# An antibody Fv against a MafI family immunity protein

The starting design was an antibody Fv whose two variable domains lay across a largely helical surface of a MafI family immunity protein from Pseudomonadota. All structures and binding effects described here are computed predictions, not measurements, and may be mistaken.

Target: MSNFDVIESLFSELAIAAGSELSESERAEIQSFIDVGEYGVALETAVDIYAEEKKIPSAEVVTLIEKLALEMSMEPESVLRRFAA

Starting design: VH: DVQLQESGPSLVKPSQTLSLTCSVTGDSIDVDFWSWIRKFPGNRLEYMGYVLIPIFPYYNPSLKSRISITRDTSKNQYYLDLNSVTTEDTATYYCANYSGRYWGQGTLVTVSA VL: DIVLTQSPATLSVTPGNSVSLSCRASQSVDYMLHWYQQKSHESPRLLIKYAKTRVSGIPSRFSGSGSGTDFTLSINSVETEDFGMYFCQQFDALDLTFGGGTKLEIK

Folding the sequences together gives this model.
């Protein structure tokens, strides 16, 4: 499986794990970045939505965000700190 | 840089609540996930839980009915409360950040009549 | 619960030799596994994060490998300061657990 296939699969899992925590417009915003290959922006946007809207991520969401960061060679700690923004 | 320090009683009686404080310096507790871990006699480690700002705790399922992890951002502290302790809760308690990069020194808590 | 089984429980080594410590998970944890060292009377020290990324300041003789269910911590040319306990820890979404540890001791 290509690295992009893995990343898109993890984003699909993230969408499922997030479920109703994210609105349809929020999901569409994240997906718009995925669709153009801006995966890092998509990930940061997802975390920023949780932080700005004061949504509580499940442990599964947190773990999927870590896995996505690793697949993109981003520092997971830096991505996770965005929850506190 | 970032330093963590546990404080609280070293002796707690059975059936009481164990209450510990972690004081954080060098960073705001608002910028990370913060954890409690304990080490039993015999070198077994147990992850007790963490807290995310504003407040989203993860609790080890084996402790879920007895544990509470809370925070006070004005004091830059977070807390462990463990209810209804028994002698099996005797352990060294550590505070740490979620990534495991920063740990307190640990504090031994003995549960004894 | 995801169970981490570390083997061997005790590993005796002469300084200068190399060793491998095993951590096996009861189900896949992908790369979500850390390795810690804990010497007597000290707090745990993070060595390897996410299976294979060495933490800044950790000597290059430490390396991690593996993914899924089988993980290895390797120490090339063990030094006397390396003796102590080694723990793996996984943090999959619904379960955060430690292995039982491997004691590294002088032969």
């Amino acid at each position: 499986m290509s690295n992009f296939d893995v990343i898109e699969s993890l984003f699909s899992e993230l969408a499922i794990a997030a479920g109703s925590e994210l609105s349809e417009s929020e999901r569409a915003e994240i997906q718009s970045f995925i669709d153009v290959g801006e995966y890092g922006v998509a990930l940061e946007t997802a975390v920023d939505i949780y932080a700005e809207e004061k949504k509580i991520p499940s442990a599964e969401v947190v773990t999927l965000i870590e896995k996505l960061a690793l697949e993109m060679s981003m520092e997971p700690e830096s991505v996770l700190r965005r929850f506190a923004a | 840089d970032v330093q963590l320090q546990e404080s609280g009683p070293s002796l707690v009686k059975p059936s009481q609540t164990l209450s510990l404080t972690c004081s954080v310096t060098g960073d705001s507790i608002d910028v990370d996930f913060w954890s409690w871990i304990r080490k039993f006699p015999g070198n077994r480690l147990e992850y007790m839980g963490y807290v995310l700002i504003p407040i989203f705790p993860y609790y080890n399922p084996s402790l879920k009915s007895r544990i509470s992890i809370t925070r006070d951002t004005s004091k830059n502290q977070y807390y462990l409360d463990l209810n209804s302790v028994t002698t099996e809760d005797t352990a060294t308690y550590y505070c740490a950040n979620y990534s495991g990069r920063y740990w307190g020194q640990g504090t031994l808590v003995t549960v004894s009549a | 619960d995801i169970v981490l089984t570390q083997s061997p429980a005790t590993l005796s080594v002469t300084p200068g030799n190399s060793v491998s410590l095993s951590c096996r998970a009861s189900q896949s944890v992908d790369y979500m596994l850390h390795w810690y060292q804990q010497k007597s009377h000290e707090s745990p020290r993070l060595l390897i994060k996410y299976a294979k990324t060495r933490v800044s300041g950790i000597p290059s003789r430490f390396s991690g490998s593996g993914s899924g269910t089988d993980f290895t911590l390797s120490i090339n040319s063990v030094e006397t300061e390396d003796f102590g306990m080694y723990f793996c820890q996984q943090f999959d979404a619904l379960d955060l657990t430690f292995g039982g540890g491997t004691k590294l001791e002088i032969k």

Binder residues carry H: or L: for the heavy or light chain, and target residues have no prefix. Numbering is sequential along each chain. Each mutant was compared with the parent, the best design up to that point.

The heavy chain covered a hydrophobic patch at Val62, Leu80 and Phe83, and its H:Asp27 and H:Asp32 formed salt bridges with Arg81. The light chain lay over Thr63, Lys67 and Leu70. Between them, Glu66 accepted hydrogen bonds from H:Tyr98 and L:Tyr50.

## The center and its neighboring loops

The first mutant combined H:Tyr98→Phe and L:Asp92→Gly. The tyrosine had packed against Glu66 and Leu80 besides making its hydrogen bond, and the aspartate had paired with Lys67. The result was a large predicted loss, with no reliable model of the complex. Both mutations removed a polar partner of a charged target residue, so either could have been responsible.

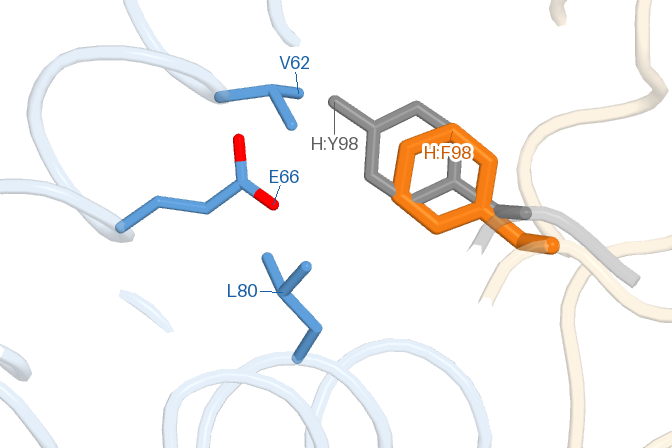
H:Tyr98→Phe beside Val62, Glu66 and Leu80, with the old side chain gray, the new one orange and target residues blue. Here and below, any dashes link polar atoms that lie close in one sampled model; the description keeps to bonds found in a majority of the models.

H:Ser99→Leu and L:Ala93→Gly altered a serine resting against Glu77 and an alanine that touched Glu60 and hydrogen-bonded through its backbone to Thr63. Predicted binding was essentially unchanged, and the parent stayed. Leucine still reached Glu77, while glycine only grazed Ala59 and Thr63, suggesting that the alanine's contacts were dispensable.

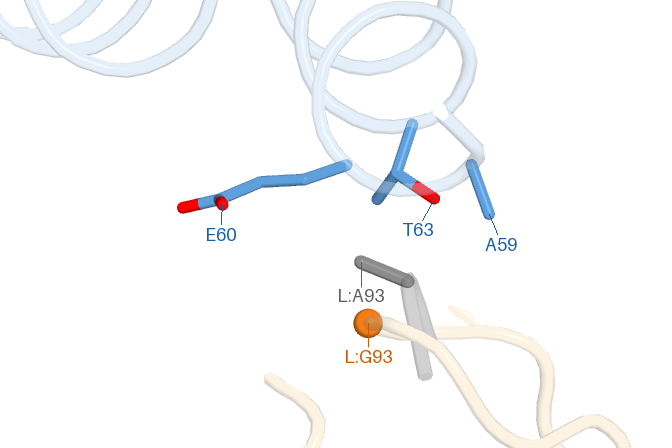
L:Ala93→Gly near Ala59, Glu60 and Thr63.

Next came H:Asp27→Ile, H:Asp32→Asn, H:Phe56→Tyr and H:Tyr98→Asp. These replaced both acidic partners of Arg81, a ring lying on Ile56 and Pro57, and the central tyrosine. The mutant was far inferior by the score, and its placement was uncertain. Losing two salt bridges and putting an acid near Glu66 were both plausible costs.

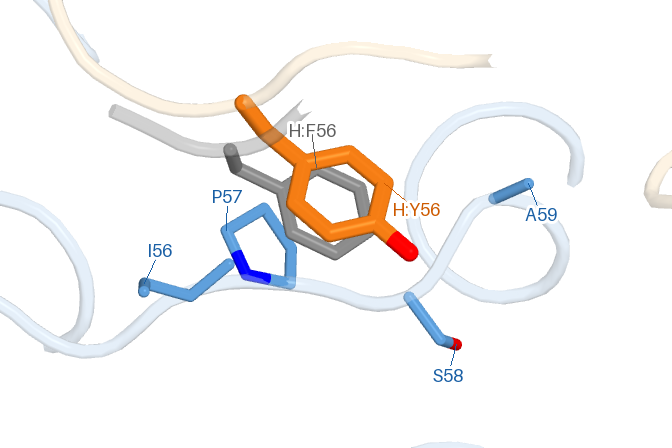
H:Phe56→Tyr beside Ile56, Pro57, Ser58 and Ala59.

L:Met32→Glu changed a side chain packed against Thr63, Glu66 and Lys67, and L:Ala93→Phe enlarged the alanine beside Glu60 and Thr63. Predicted binding fell sharply, leaving no trustworthy structure. Glu66 may have repelled the new glutamate, or the ring may have lacked room.

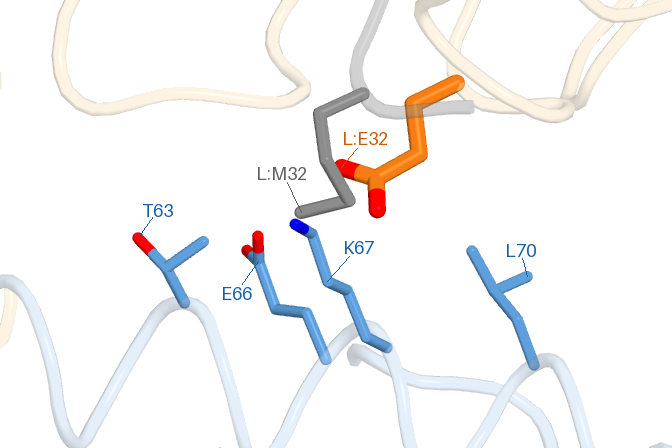
L:Met32→Glu among Thr63, Glu66, Lys67 and Leu70.

Another mutant carried H:Asp30→Ser, H:Tyr50→Ile, H:Tyr98→Gly and L:Asp30→Arg. The first two positions had only brushed Ala84 and Ala59, respectively, whereas H:Tyr98 contacted Glu66 and Leu80, and L:Asp30 paired with Lys67. A large predicted loss followed, without a convincing binding mode. Glycine would have left a central gap, and arginine would have faced another positive charge.

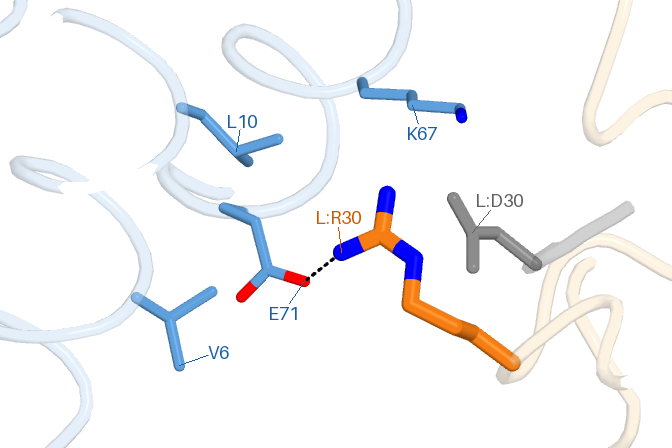
L:Asp30→Arg with Val6, Leu10, Lys67 and Glu71.

## The light chain along Glu66 and Lys67

L:Tyr50→His was paired with L:Ala93→Gly, again trimming the alanine by Glu60 and Thr63. The tyrosine had hydrogen-bonded to Glu66 and packed on Leu70 and Pro76. Predicted binding hardly moved, and the parent was retained. Histidine kept all three contacts, probably because it too offers a flat ring and a hydrogen-bond donor.

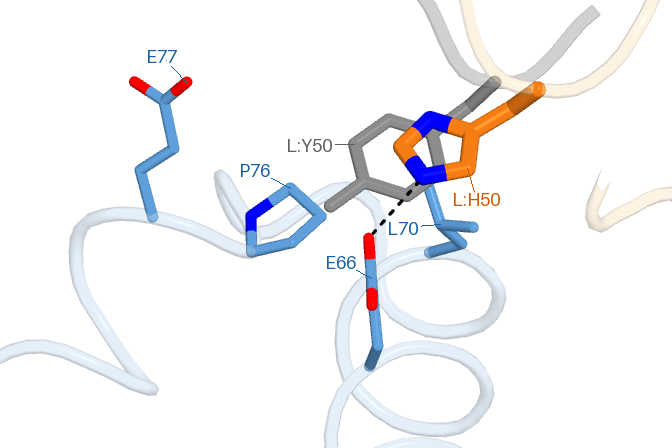
L:Tyr50→His with Glu66, Leu70, Pro76 and Glu77.

L:Tyr50→Arg changed the same ring, alongside H:Leu52→Met at a leucine touching Phe83. Predicted binding was greatly reduced, and the complex could not be modelled with confidence. Arginine can donate hydrogen bonds but may have fitted Leu70 and Pro76 less well than a ring, although the methionine could also have mattered.

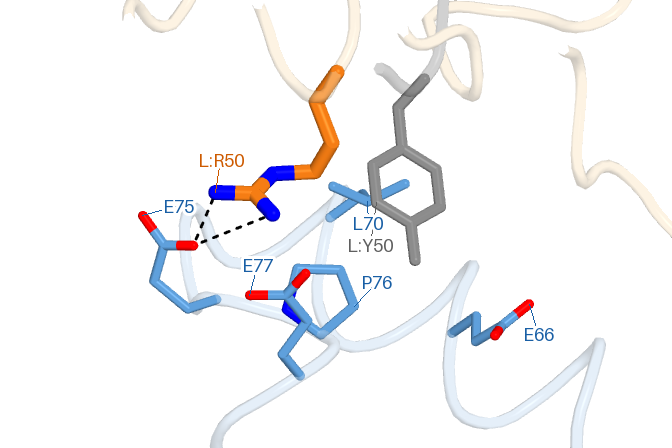
L:Tyr50→Arg with Glu66, Leu70, Glu75, Pro76 and Glu77.

L:Ala93→Ser and L:Leu94→Pro changed the alanine at Glu60 and Thr63 and its neighbor, which had no consistent target contact. This gave a predicted gain, and the mutant became the parent. Serine only skimmed Thr63 and proline Ala59, so their contacts did not explain the gain. Proline may have steadied the loop by restricting its backbone.

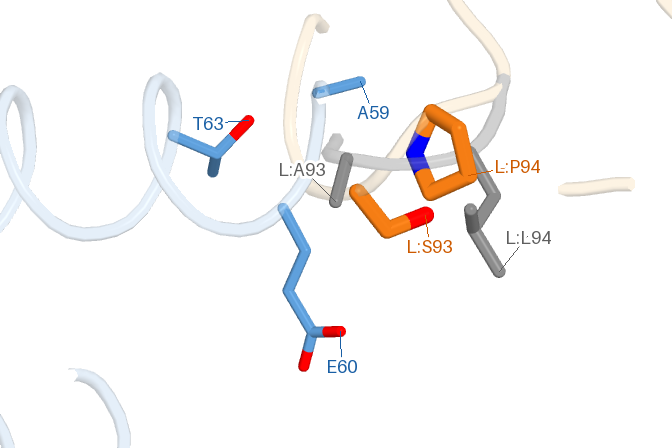
L:Ala93→Ser and L:Leu94→Pro near Ala59, Glu60 and Thr63.

On this parent, H:Asp30→Asn, H:Phe56→Ile, L:Asp30→Glu and L:Asp92→Arg were made together. H:Asp30 had lightly touched Ala84, H:Phe56 had rested on Ile56, and both light-chain aspartates had paired with Lys67. The mutant was much inferior by the score and had no dependable pose. Reversing the charge at L:92, next to Lys67, was one likely cause.

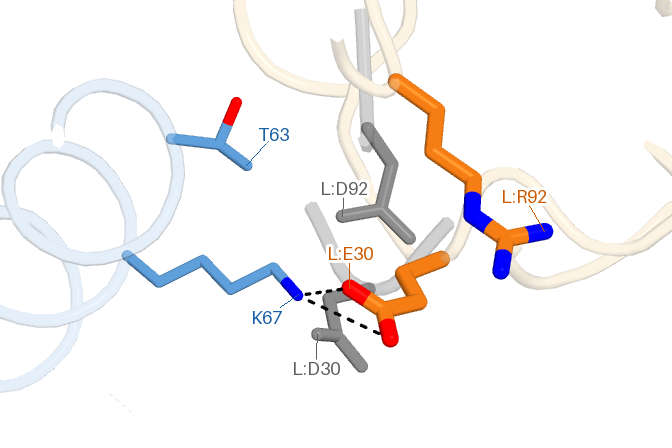
L:Asp30→Glu and L:Asp92→Arg near Thr63 and Lys67.

L:Tyr31→Lys and L:Phe91→Arg replaced two rings, one just reaching Leu70 and the other lying against Glu66. Predicted binding improved greatly, and both mutations were carried forward. L:Arg91 formed a salt bridge with Glu66, and L:Lys31 packed on Leu70, while L:Asp30 lost its hold on Lys67. Giving the central glutamate a positive partner in place of a nonpolar ring probably helped, though neither mutation was tested alone.

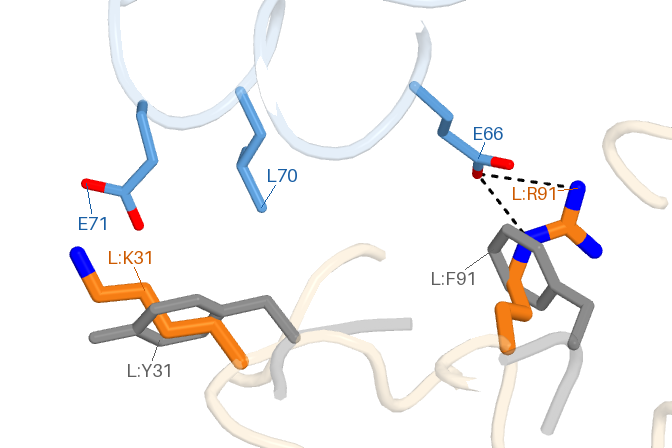
L:Phe91→Arg and L:Tyr31→Lys with Glu66, Leu70 and Glu71.

The following mutant combined H:Leu52→Gly, L:Tyr50→Phe, L:Arg91→Lys and L:Pro94→Leu. In the parent, the leucine touched Val62, the tyrosine and arginine bonded to Glu66, and the proline lay on Ala59 and Glu60. There was a large predicted loss. Glycine made no lasting contact, and the new leucine kept Ala59. Phenylalanine still covered Leu70 and Pro76 but could not hydrogen-bond, and lysine merely grazed Thr63. Glu66 thus lost two polar partners, a likely reason for the decline.

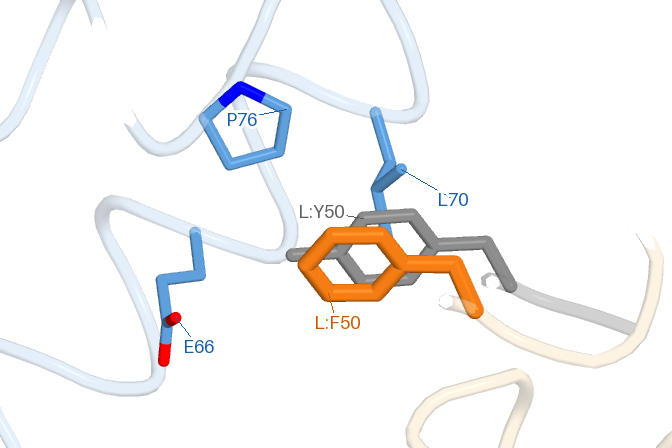
L:Tyr50→Phe with Glu66, Leu70 and Pro76.

## The Arg81 and Phe83 end, with Lys67

H:Asp30→Glu, H:Val31→Asn, H:Leu52→Phe and H:Ile55→Asp came together. The aspartate and isoleucine had only skirted Ala84 and Ile56, respectively; the valine had packed on Arg81 and Ala84, and the leucine on Val62. The mutant was superior by the score and became the parent. H:Phe52 covered Phe83 and Ala84, H:Asn31 made a backbone hydrogen bond to Arg81, and H:Asp32 regained its salt bridge there. The two new acids made little or no contact. Aromatic packing and better pairing with Arg81 may both have contributed.

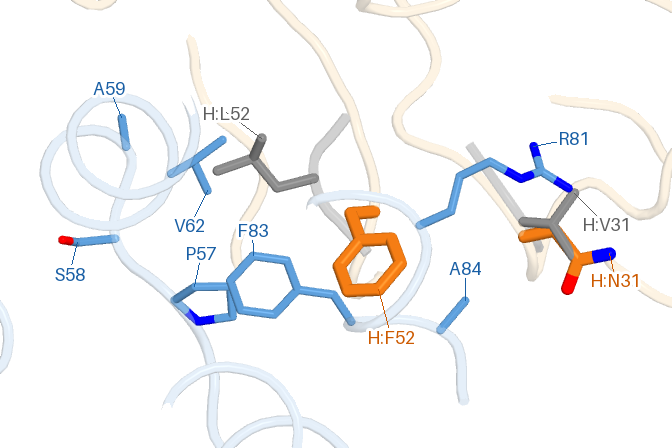
H:Leu52→Phe and H:Val31→Asn with Pro57, Ser58, Ala59, Val62, Arg81, Phe83 and Ala84.

H:Asp27→Ser, H:Phe56→Met, H:Tyr58→Ser and L:Asp92→Asn replaced the partners of Arg81, Ile56, Ala59 and Lys67, respectively. Predicted binding was reduced. Methionine still packed on Ile56, but H:Ser58 scarcely reached Ala59. Arg81 lost its bonds to positions H:27, H:31 and H:32, and L:Asn92 hydrogen-bonded to Lys67 without a salt bridge. Weaker charge pairing at both sites was a plausible cause.

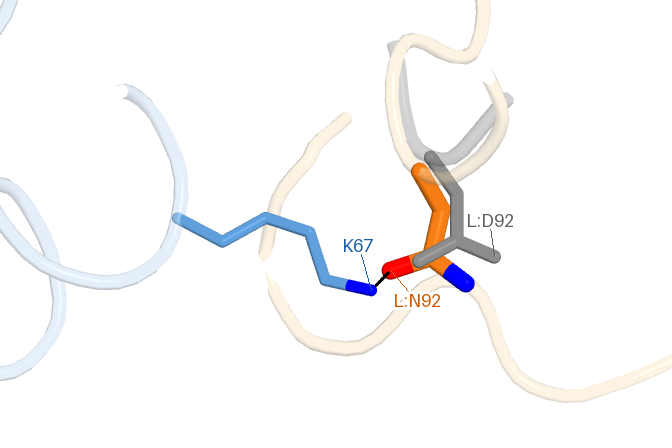
L:Asp92→Asn beside Lys67.

L:Asp92→Asn, at the acidic partner of Lys67, was also combined with H:Phe33→Ile, at a ring packed on Val62 and Phe83. This pair gave a predicted loss. Asparagine again offered a hydrogen bond without a charge, and the smaller isoleucine only brushed Val62 and Ala84. Either the missing ion pair or the looser packing could have accounted for it.

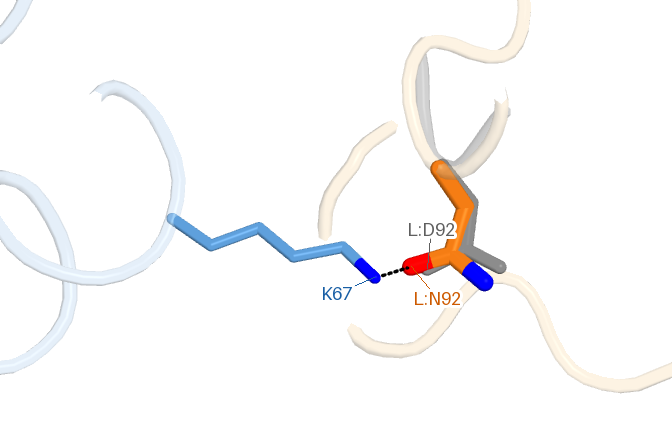
L:Asp92→Asn and the target's Lys67.

## The acidic edge at Glu75 and Glu77

H:Ser99→His and L:Lys49→Asn altered a serine hydrogen-bonded to Glu77 and a framework lysine paired with Glu75. The predicted loss was large. Histidine bonded to Glu66 and packed on Glu77 and Leu80, but the Glu75 salt bridge vanished, as did the contacts of H:Tyr98 with Leu80 and H:Asp32 with Arg81. Since leucine had been tolerated at H:99 in an earlier parent, size alone was an unconvincing explanation, and the lost lysine may have mattered more.

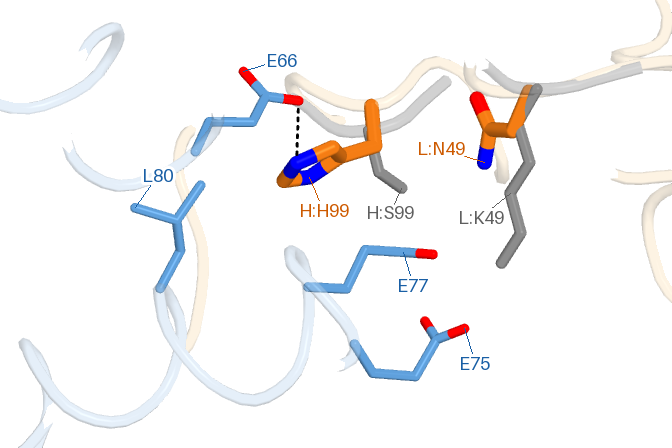
H:Ser99→His and L:Lys49→Asn with Glu66, Glu75, Glu77 and Leu80.

## The whole interface

The best design carried H:Asp30→Glu, H:Val31→Asn, H:Leu52→Phe, H:Ile55→Asp, L:Tyr31→Lys, L:Phe91→Arg, L:Ala93→Ser and L:Leu94→Pro. It was far superior to the start by the score, and its interface was modelled with confidence.

Final design: VH: DVQLQESGPSLVKPSQTLSLTCSVTGDSIENDFWSWIRKFPGNRLEYMGYVFIPDFPYYNPSLKSRISITRDTSKNQYYLDLNSVTTEDTATYYCANYSGRYWGQGTLVTVSA VL: DIVLTQSPATLSVTPGNSVSLSCRASQSVDKMLHWYQQKSHESPRLLIKYAKTRVSGIPSRFSGSGSGTDFTLSINSVETEDFGMYFCQQRDSPDLTFGGGTKLEIK

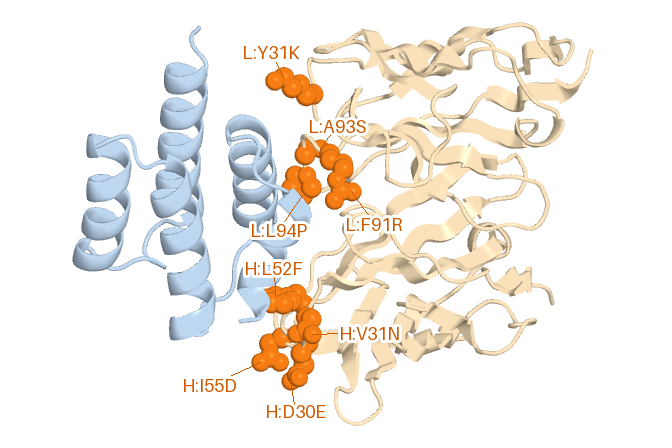
The final complex, with the target pale blue, the binder pale orange and side chains that differ from the start as orange spheres.

The predictions favored polar partners for the central Glu66: arginine at L:91 and a ring with a hydrogen-bond donor, tyrosine or histidine, at L:50. Around these, they favored complementary charges, with L:Asp92 at Lys67, H:Asp27 and H:Asp32 at Arg81, and L:Lys49 at Glu75. H:Arg101 also paired with Glu77, but was never varied.

Over Val62, Leu80 and Phe83, they favored aromatic side chains at H:33, H:52 and H:98. Every mutant lacking H:Tyr98 fared much worse, although its hydrogen bond to Glu66 was absent from the final model. Small residues suited L:93, with proline next to it.

The changes to avoid appeared to be adding acids near Glu66 or positive charges near Lys67, neutralizing the salt bridges at L:92, L:49 and around Arg81, and shrinking the side chains over the hydrophobic patch. Because every mutant carried several mutations, these preferences remain inferences from predicted outcomes.